User: The target is an archaeal HEPN domain-containing protein, possibly just one domain of it.

Target sequence: MFRADDWLKQAKKDLKHAKESMKIEHFEWAVLAAQQSAEKAIKALYYELGGDPWGHSLLKFLKELPSKFEVEQELIKAAKNLDKHYITSRYPNGFASGAPEDYYIKQDAEEAIENGKKILEFCENQISTLREETEQNIEE

Starting minibinder: DPDEEAFQELLALVKEKMESAPDVDDFEPIVEEIVEQMAKIGLSRKYADRLMDIMFDLLDEILEEDQ

Predicted structure:
């Protein structure tokens, strides 16, 4: 309970930081912050389920959720995109020619923020649904 | 195209390593090795992005088969 709320609060803060970084054209930072937002949001959902999430792979986390969560392909695509950015951001010179800031452009940041938002909203909604189901079962 | 040939060689290596990997925990070391080779070659962003997308698509398939 406390862990899930704390992680979700941090996820929202990271998404806000991603949007602010994009406004000042720090696209690498925006991409990383969006990935961090999604990671923390998924970890919040796992803590709500009583799990102890390990690692950084958003794709693995989403695929390992129980089937009742109905994780759609749009969300899987978002996770793949952000997982890619998590890895590429760890190589400051990039693996292609050019500096890291030349590697990330505004379109990359826009896509990352949108994908981070999708994952954050999914996790928020699922936590709310889980809590409502618990309240209904208690009232019976 | 020299970049296309390098890409195809790395793609074959990715498939070999990921098909021989026993589980998901082997994925990150494989990606790190491939990224290092892409950097050594100086592979263009176009081919680097494409190879990264393929690696995560393969991980997706591995995770689906485990269900």
């Amino acid at each position: 309970m406390f862990r899930a709320d704390d992680w979700l609060k941090q996820a929202k803060k990271d998404l806000k930081h991603a949007k602010e970084s994009m406004k000042i054209e720090h696209f690498e930072w925006a991409v990383l912050a969006a990935q961090q937002s999604a990671e923390k949001a998924i970890k919040a959902l796992y803590y709500e389920l009583g799990g102890d999430p390990w690692g950084h792979s958003l794709l693995k986390f989403l695929k390992e959720l129980p089937s009742k969560f109905e994780v759609e392909q749009e969300l899987i695509k978002a996770a793949k995109n952000l997982d890619k950015h998590y890895i590429t951001s760890r190589y400051p010179n990039g693996f292609a020619s050019g500096a890291p800031e030349d590697y990330y452009i505004k379109q990359d940041a826009e896509e990352a923020i949108e994908n981070g938002k999708k994952i954050l909203e999914f996790c928020e909604n699922q936590i709310s649904t889980l809590r409502e189901e618990t309240e209904q079962n208690i009232e019976e | 195209d020299p970049d296309e040939e390098a890409f195809q060689e790395l793609l074959a290596l990715v498939k070999e390593k990921m098909e021989s990997a026993p589980d998901v925990d082997d994925f990150e070391p494989i990606v790190e090795e491939i990224v290092e080779q892409m950097a050594k070659i100086g592979l263009s962003r176009k081919y680097a992005d494409r190879l990264m997308d393929i690696m995560f698509d393969l991980l997706d398939e591995i995770l689906e088969e485990d269900q």

What is the site like?

Expert: It is largely helical. The target's K60, K63, K80, K84 and R90 supply positive charge, while L59, I87 and the loop residues Y91, F95 and Y103 offer nonpolar surface. The binder meets them with its second and third helices. None of these binders has been made or assayed, so every structure and binding effect is a prediction.

User: What happens with E to A at position 28, D to E at 49 and E to V at 64? These binder residues pair with the target's R90, hydrogen-bond to Y103 and pair with K63, respectively.

Expert: The variant ranks lower than the start, which remains the parent. No reliable pose emerges. Removing two salt bridges is a plausible cause, though no substitution is isolated.

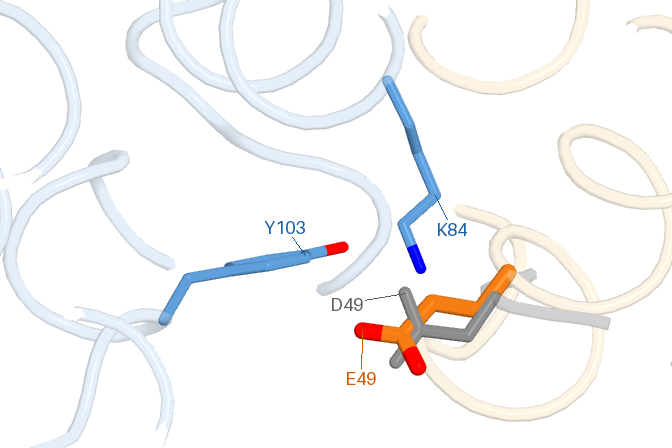
D to E at 49 near the target's K84 and Y103, with the old side chain gray, the new one orange and target residues blue. Dashes in these pictures mark polar contacts in a single prediction; some don't hold up in repeat predictions, and the text doesn't count them.

User: And L to F at 59 with D to E at 60, in helix 3? Both touch the target's L59, and D60 also forms salt bridges to K63 and K80.

Expert: This is expected to be a stronger binder and becomes the parent. F59 reaches the target's K60 as well as L59, E60 keeps both bridges, and the binder's E36 gains contact with Y91. Larger side chains may fill this end of the interface better.

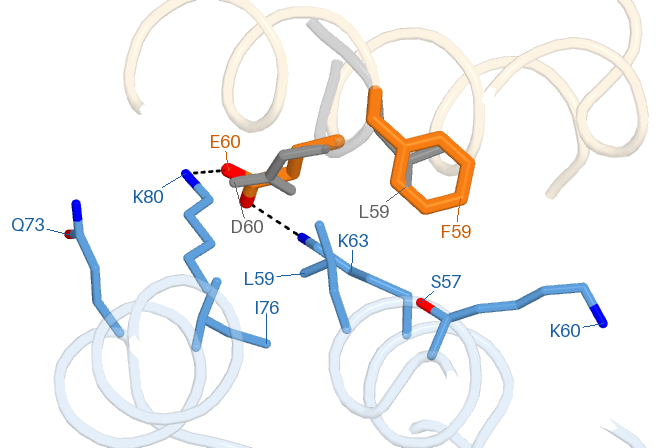
L to F at 59 and D to E at 60, with the target's L59, K60, K63 and K80.

User: What about D to K at 49 and E to L at 64, replacing the partners of the target's Y103 and K63?

Expert: It ranks far lower, with no trustworthy placement. Losing two acids and adding a lysine probably suits this positive surface poorly.

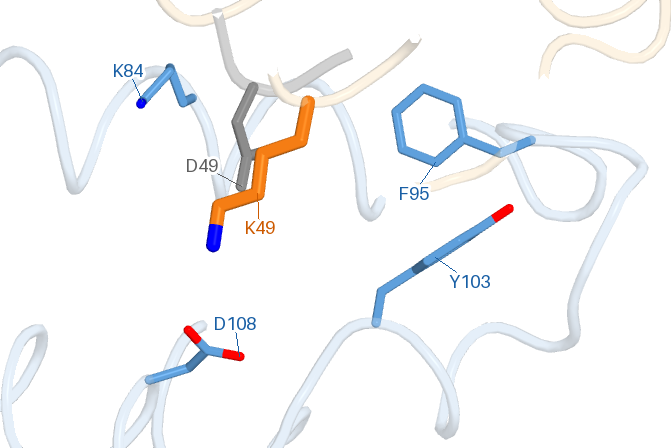
D to K at 49 beside the target's K84 and Y103.

User: Suppose L goes to F at 63 and E to S at 64. The leucine rests against the target's L59, K60 and K63, and the glutamate pairs with K63.

Expert: A much weaker binder is expected, and its pose is uncertain. The ring may fit badly, and serine cannot form the salt bridge.

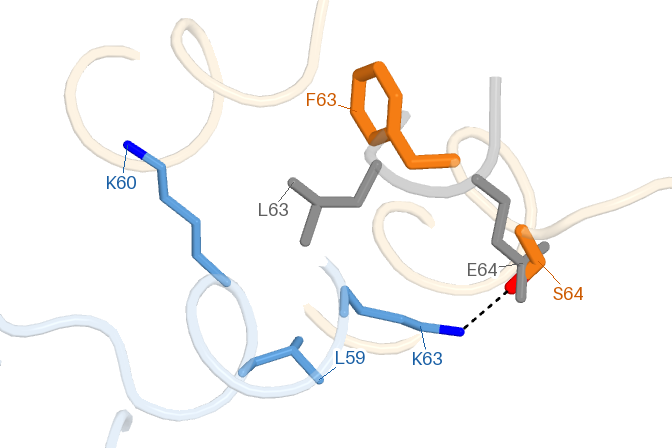
L to F at 63 and E to S at 64, facing the target's L59, K60 and K63.

User: How about L to W at that same position 63, plus E to W at 32, the helix 2 partner of the target's R90?

Expert: The pair is predicted to be strongly deleterious. Without a dependable pose, crowding by the bulky rings is only a guess.

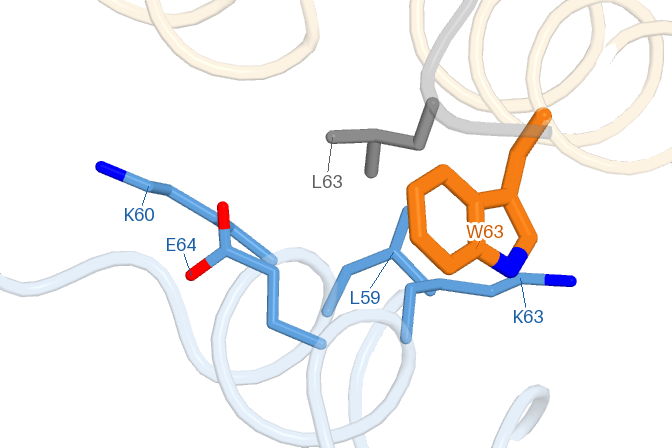
L to W at 63 near the target's L59, K60, K63 and E64.

User: Take D to L at 57 and Q to N at 67. D57 pairs with the target's K80, and the terminal Q67 hydrogen-bonds to the backbone of K63.

Expert: The modelled interaction gets weaker. L57 finds no consistent partner and N67 only grazes K63. Leucine lacks the charge, and asparagine is probably too short.

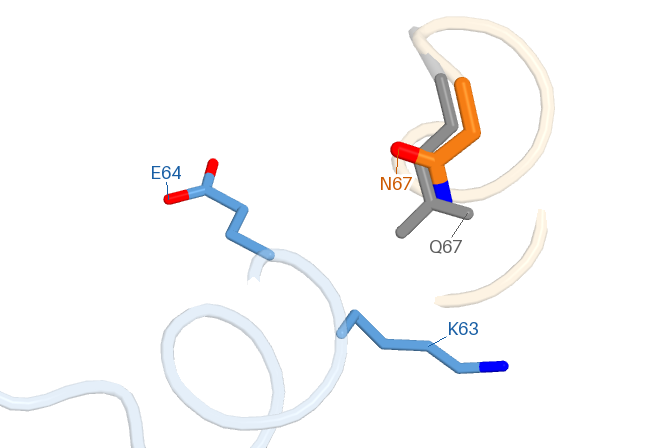
Q to N at 67 with the target's K63 and E64.

User: What of E to R at 36, F to M at 59 and L to Q at 63? E36 touches the target's Y91, while the other two lie against its L59 and K60, with L63 also reaching K63.

Expert: This variant ranks much lower and cannot be placed with confidence. Polar glutamine may disrupt the nonpolar packing, and arginine adds charge to a binder facing a positive site.

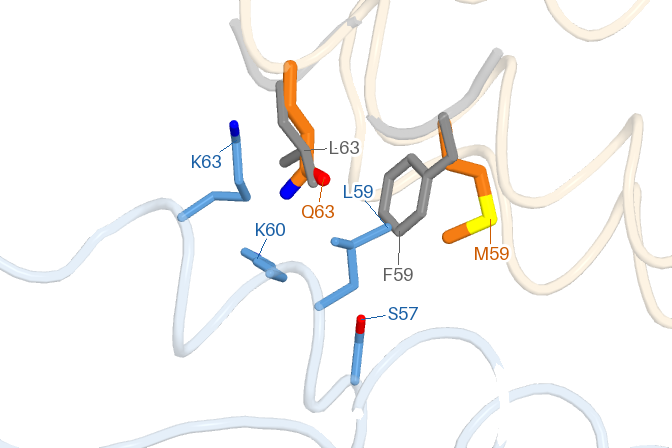
F to M at 59 and L to Q at 63, by the target's L59, K60 and K63.

User: And D to V at 53, which pairs with the target's K84, alongside F to W at 59, over its L59 and K60?

Expert: Expect a weaker binder. V53 makes no lasting contact, and W59 trades K60 for S57. The binder's E60 gains the target's L59, but V35 loses F95. The missing bridge or the shifted ring could be responsible.

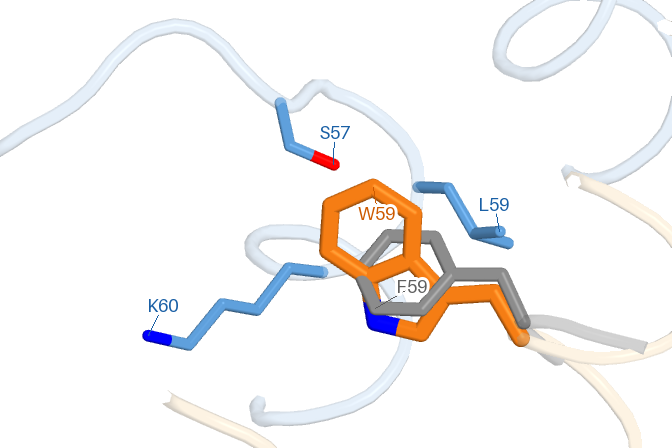
F to W at 59 with the target's S57, L59 and K60.

User: Consider V to D at 24, A to D at 48 and L to E at 63. V24 brushes the target's K60, A48 sits against F95, and L63 covers L59, K60 and K63.

Expert: The modelled interaction gets far weaker, and no convincing pose is found. Even near lysines, acids seem to be poor replacements for nonpolar contacts, likely because burying charge is costly.

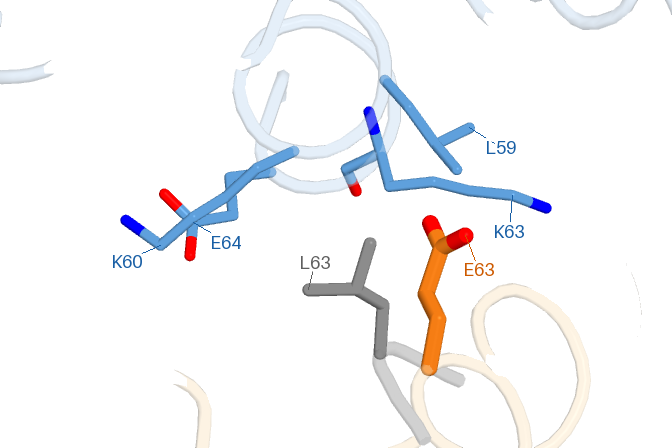
L to E at 63, overlaid on the parent's pose, near the target's L59, K60 and K63.

User: What about F to E at 59, against the target's L59 and K60, with E to I at 64, the partner of K63?

Expert: These are predicted to be deleterious. E59 retains only the leucine contact, I64 hardly reaches K63, and the binder's F56 loses I87. Giving up both ring packing and a salt bridge probably explains it.

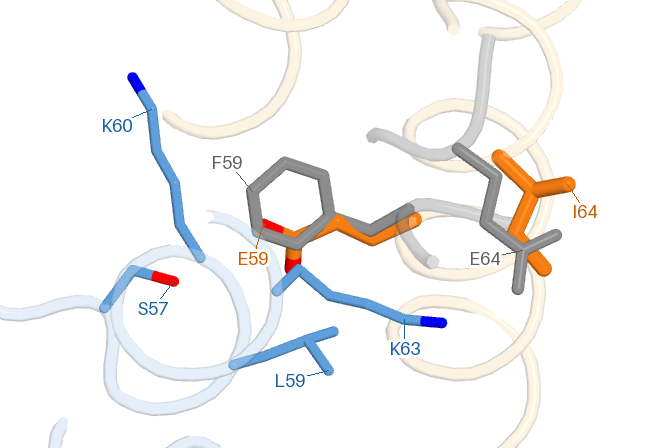
F to E at 59 and E to I at 64, near the target's L59, K60 and K63.

User: How do A to S at 48 and F to L at 56 fare? A48 touches the target's F95, and F56 spans K80, D83, K84 and I87.

Expert: The variant ranks higher and is the new parent. S48 keeps F95, while L56 touches only K80 and K84. The binder's E60 gains the target's L59, and E36 slips away from Y91. A smaller residue may let the helix settle better, but the contacts give no clear explanation.

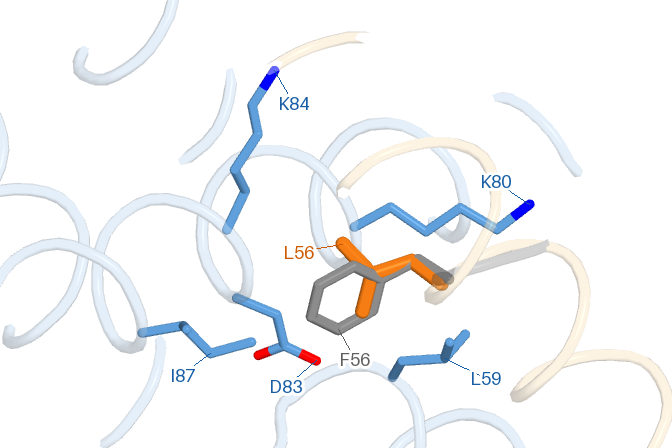
F to L at 56 among the target's K80, D83, K84 and I87.

User: Take R to K at 45 and F to W at 59. R45 lies against the target's Y103, hydrogen-bonds to its backbone and pairs with D108. F59 now rests on K60.

Expert: It is expected to be a weaker binder. K45 keeps the packing and bridge but drops the hydrogen bond, W59 merely skims the target's S57 and L59, and the binder's L43 loses a backbone hydrogen bond to F95. Tryptophan again leaves K60, suggesting a poor fit.

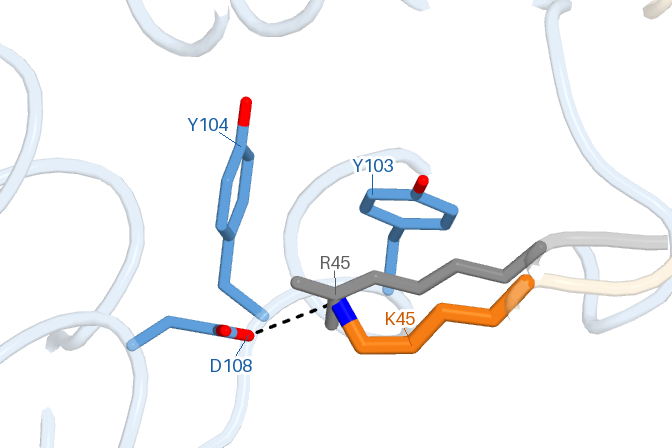
R to K at 45 with the target's Y103, Y104 and D108.

User: And M to Y at 52 with E to Q at 60? M52 contacts the target's K84 and I87, while E60 touches L59 and bridges K63 and K80.

Expert: The prediction is strongly deleterious, with the pose left unresolved. Glutamine lacks the charge for either bridge, and tyrosine may be too large.

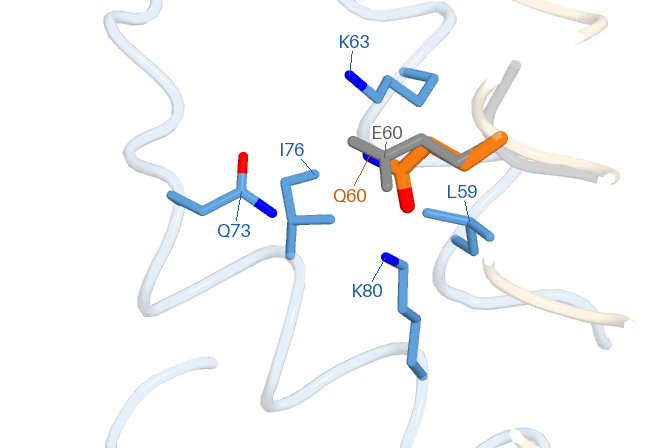
E to Q at 60, superimposed on the parent's pose, near the target's K63 and K80.

User: What about E to Y at 36, which just brushes the target's Y91, and Q to R at 67, which bonds to the backbone of K63?

Expert: That ranks lower. Y36 has no stable contact, and R67 puts positive charge beside K63, where repulsion is likely.

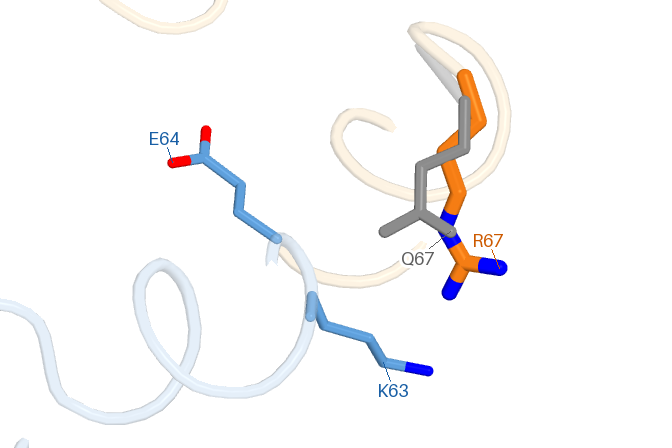
Q to R at 67 beside the target's K63 and E64.

User: Suppose E goes to A at 32, A to G at 39 and R to K at 45. E32 pairs with the target's R90, A39 grazes F95, and R45 engages Y103 and D108.

Expert: The set is predicted to be neutral, so the parent stays. A32 touches Y91, G39 forms a backbone hydrogen bond with the target's G94, and the binder's V35 and L56 gain G94 and D83. K45 and L43 again lose their hydrogen bonds. Gains may offset losses, and lysine looks tolerable at 45 in this company.

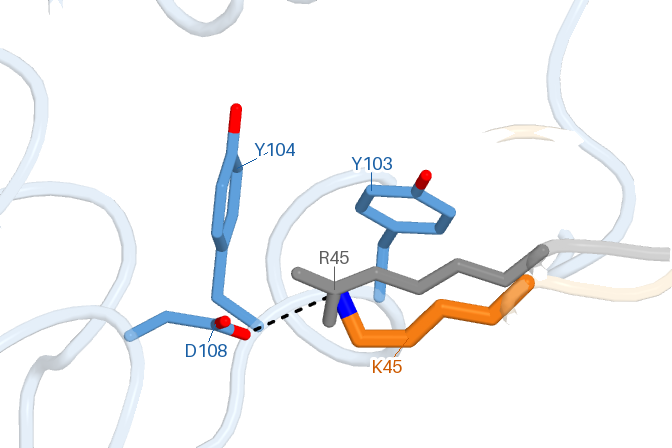
R to K at 45 near the target's Y103 and D108.

User: How about V to A at 24, M to I at 38 and M to L at 52? They contact the target's K60, its F95, and its K84 and I87, respectively.

Expert: The modelled interaction gets stronger, making this the parent. I38 keeps F95, and L52 keeps K84 while exchanging I87 for F95. A24 scarcely touches K60, and the binder's L43 loses its backbone bond. Branched side chains, less flexible than methionine, may cradle F95 better, though the three share the credit.

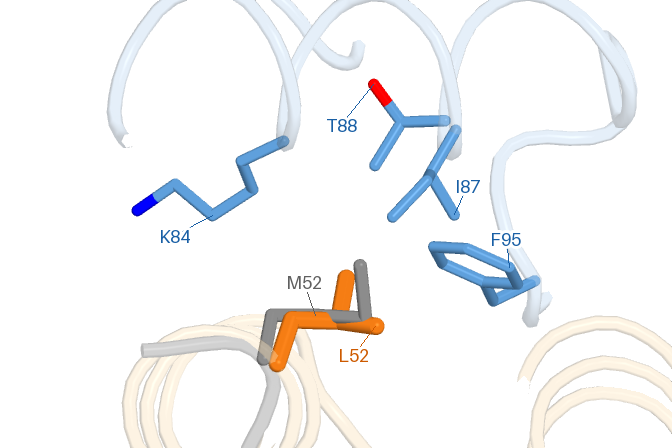
M to L at 52 with the target's K84, I87, T88 and F95.

User: And V to A at 31, on the target's I87, with E to A at 32, now only lightly touching Y91?

Expert: It ranks about the same and is not carried forward. A31 still meets I87, A32 rests against Y91, and the binder's F27 also reaches I87, perhaps compensating for the smaller residue.

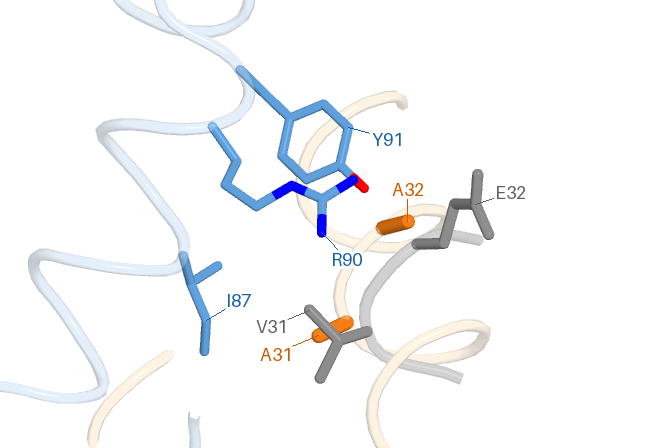
V to A at 31 and E to A at 32, near the target's I87, R90 and Y91.

User: Which design is best overall, and what does this target want?

Expert: The best carries A24, I38, S48, L52, L56, F59 and E60. It ranks far higher than the start, with a confidently predicted interface.

Final sequence: DPDEEAFQELLALVKEKMESAPDADDFEPIVEEIVEQIAKIGLSRKYSDRLLDIMLDLFEEILEEDQ

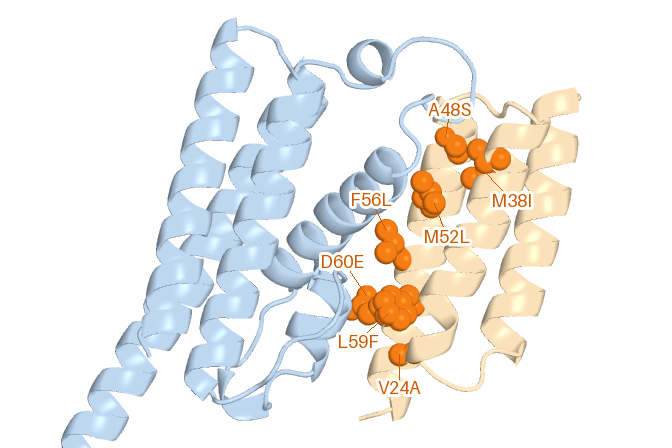
The final complex, with the target pale blue, the binder pale orange and side chains that differ from the start as orange spheres.

The predictions favor binder acids facing the target's positive residues: E28 at R90, D49 and D53 at K84, D57 and E60 at K80, and E60 and E64 at K63. R45 engages the target's Y103 and D108, and Q67 reaches the backbone of K63.

They also favor moderately sized nonpolar residues: the binder's V35, I38 and L52 around the target's F95, valine or alanine at 31 on I87, L56 along K80 and K84, and F59 and L63 on K60 and its neighbors. Position 32 tolerates alanine.

Since substitutions come in groups, the warnings rest on patterns. Every variant replacing the binder's L63 ranks far lower, and every one replacing E64 or F59 ranks lower. The predictions argue against removing the helix 3 acids, adding positive charge near the target's lysines, and putting tryptophan or polar residues at 59 or 63.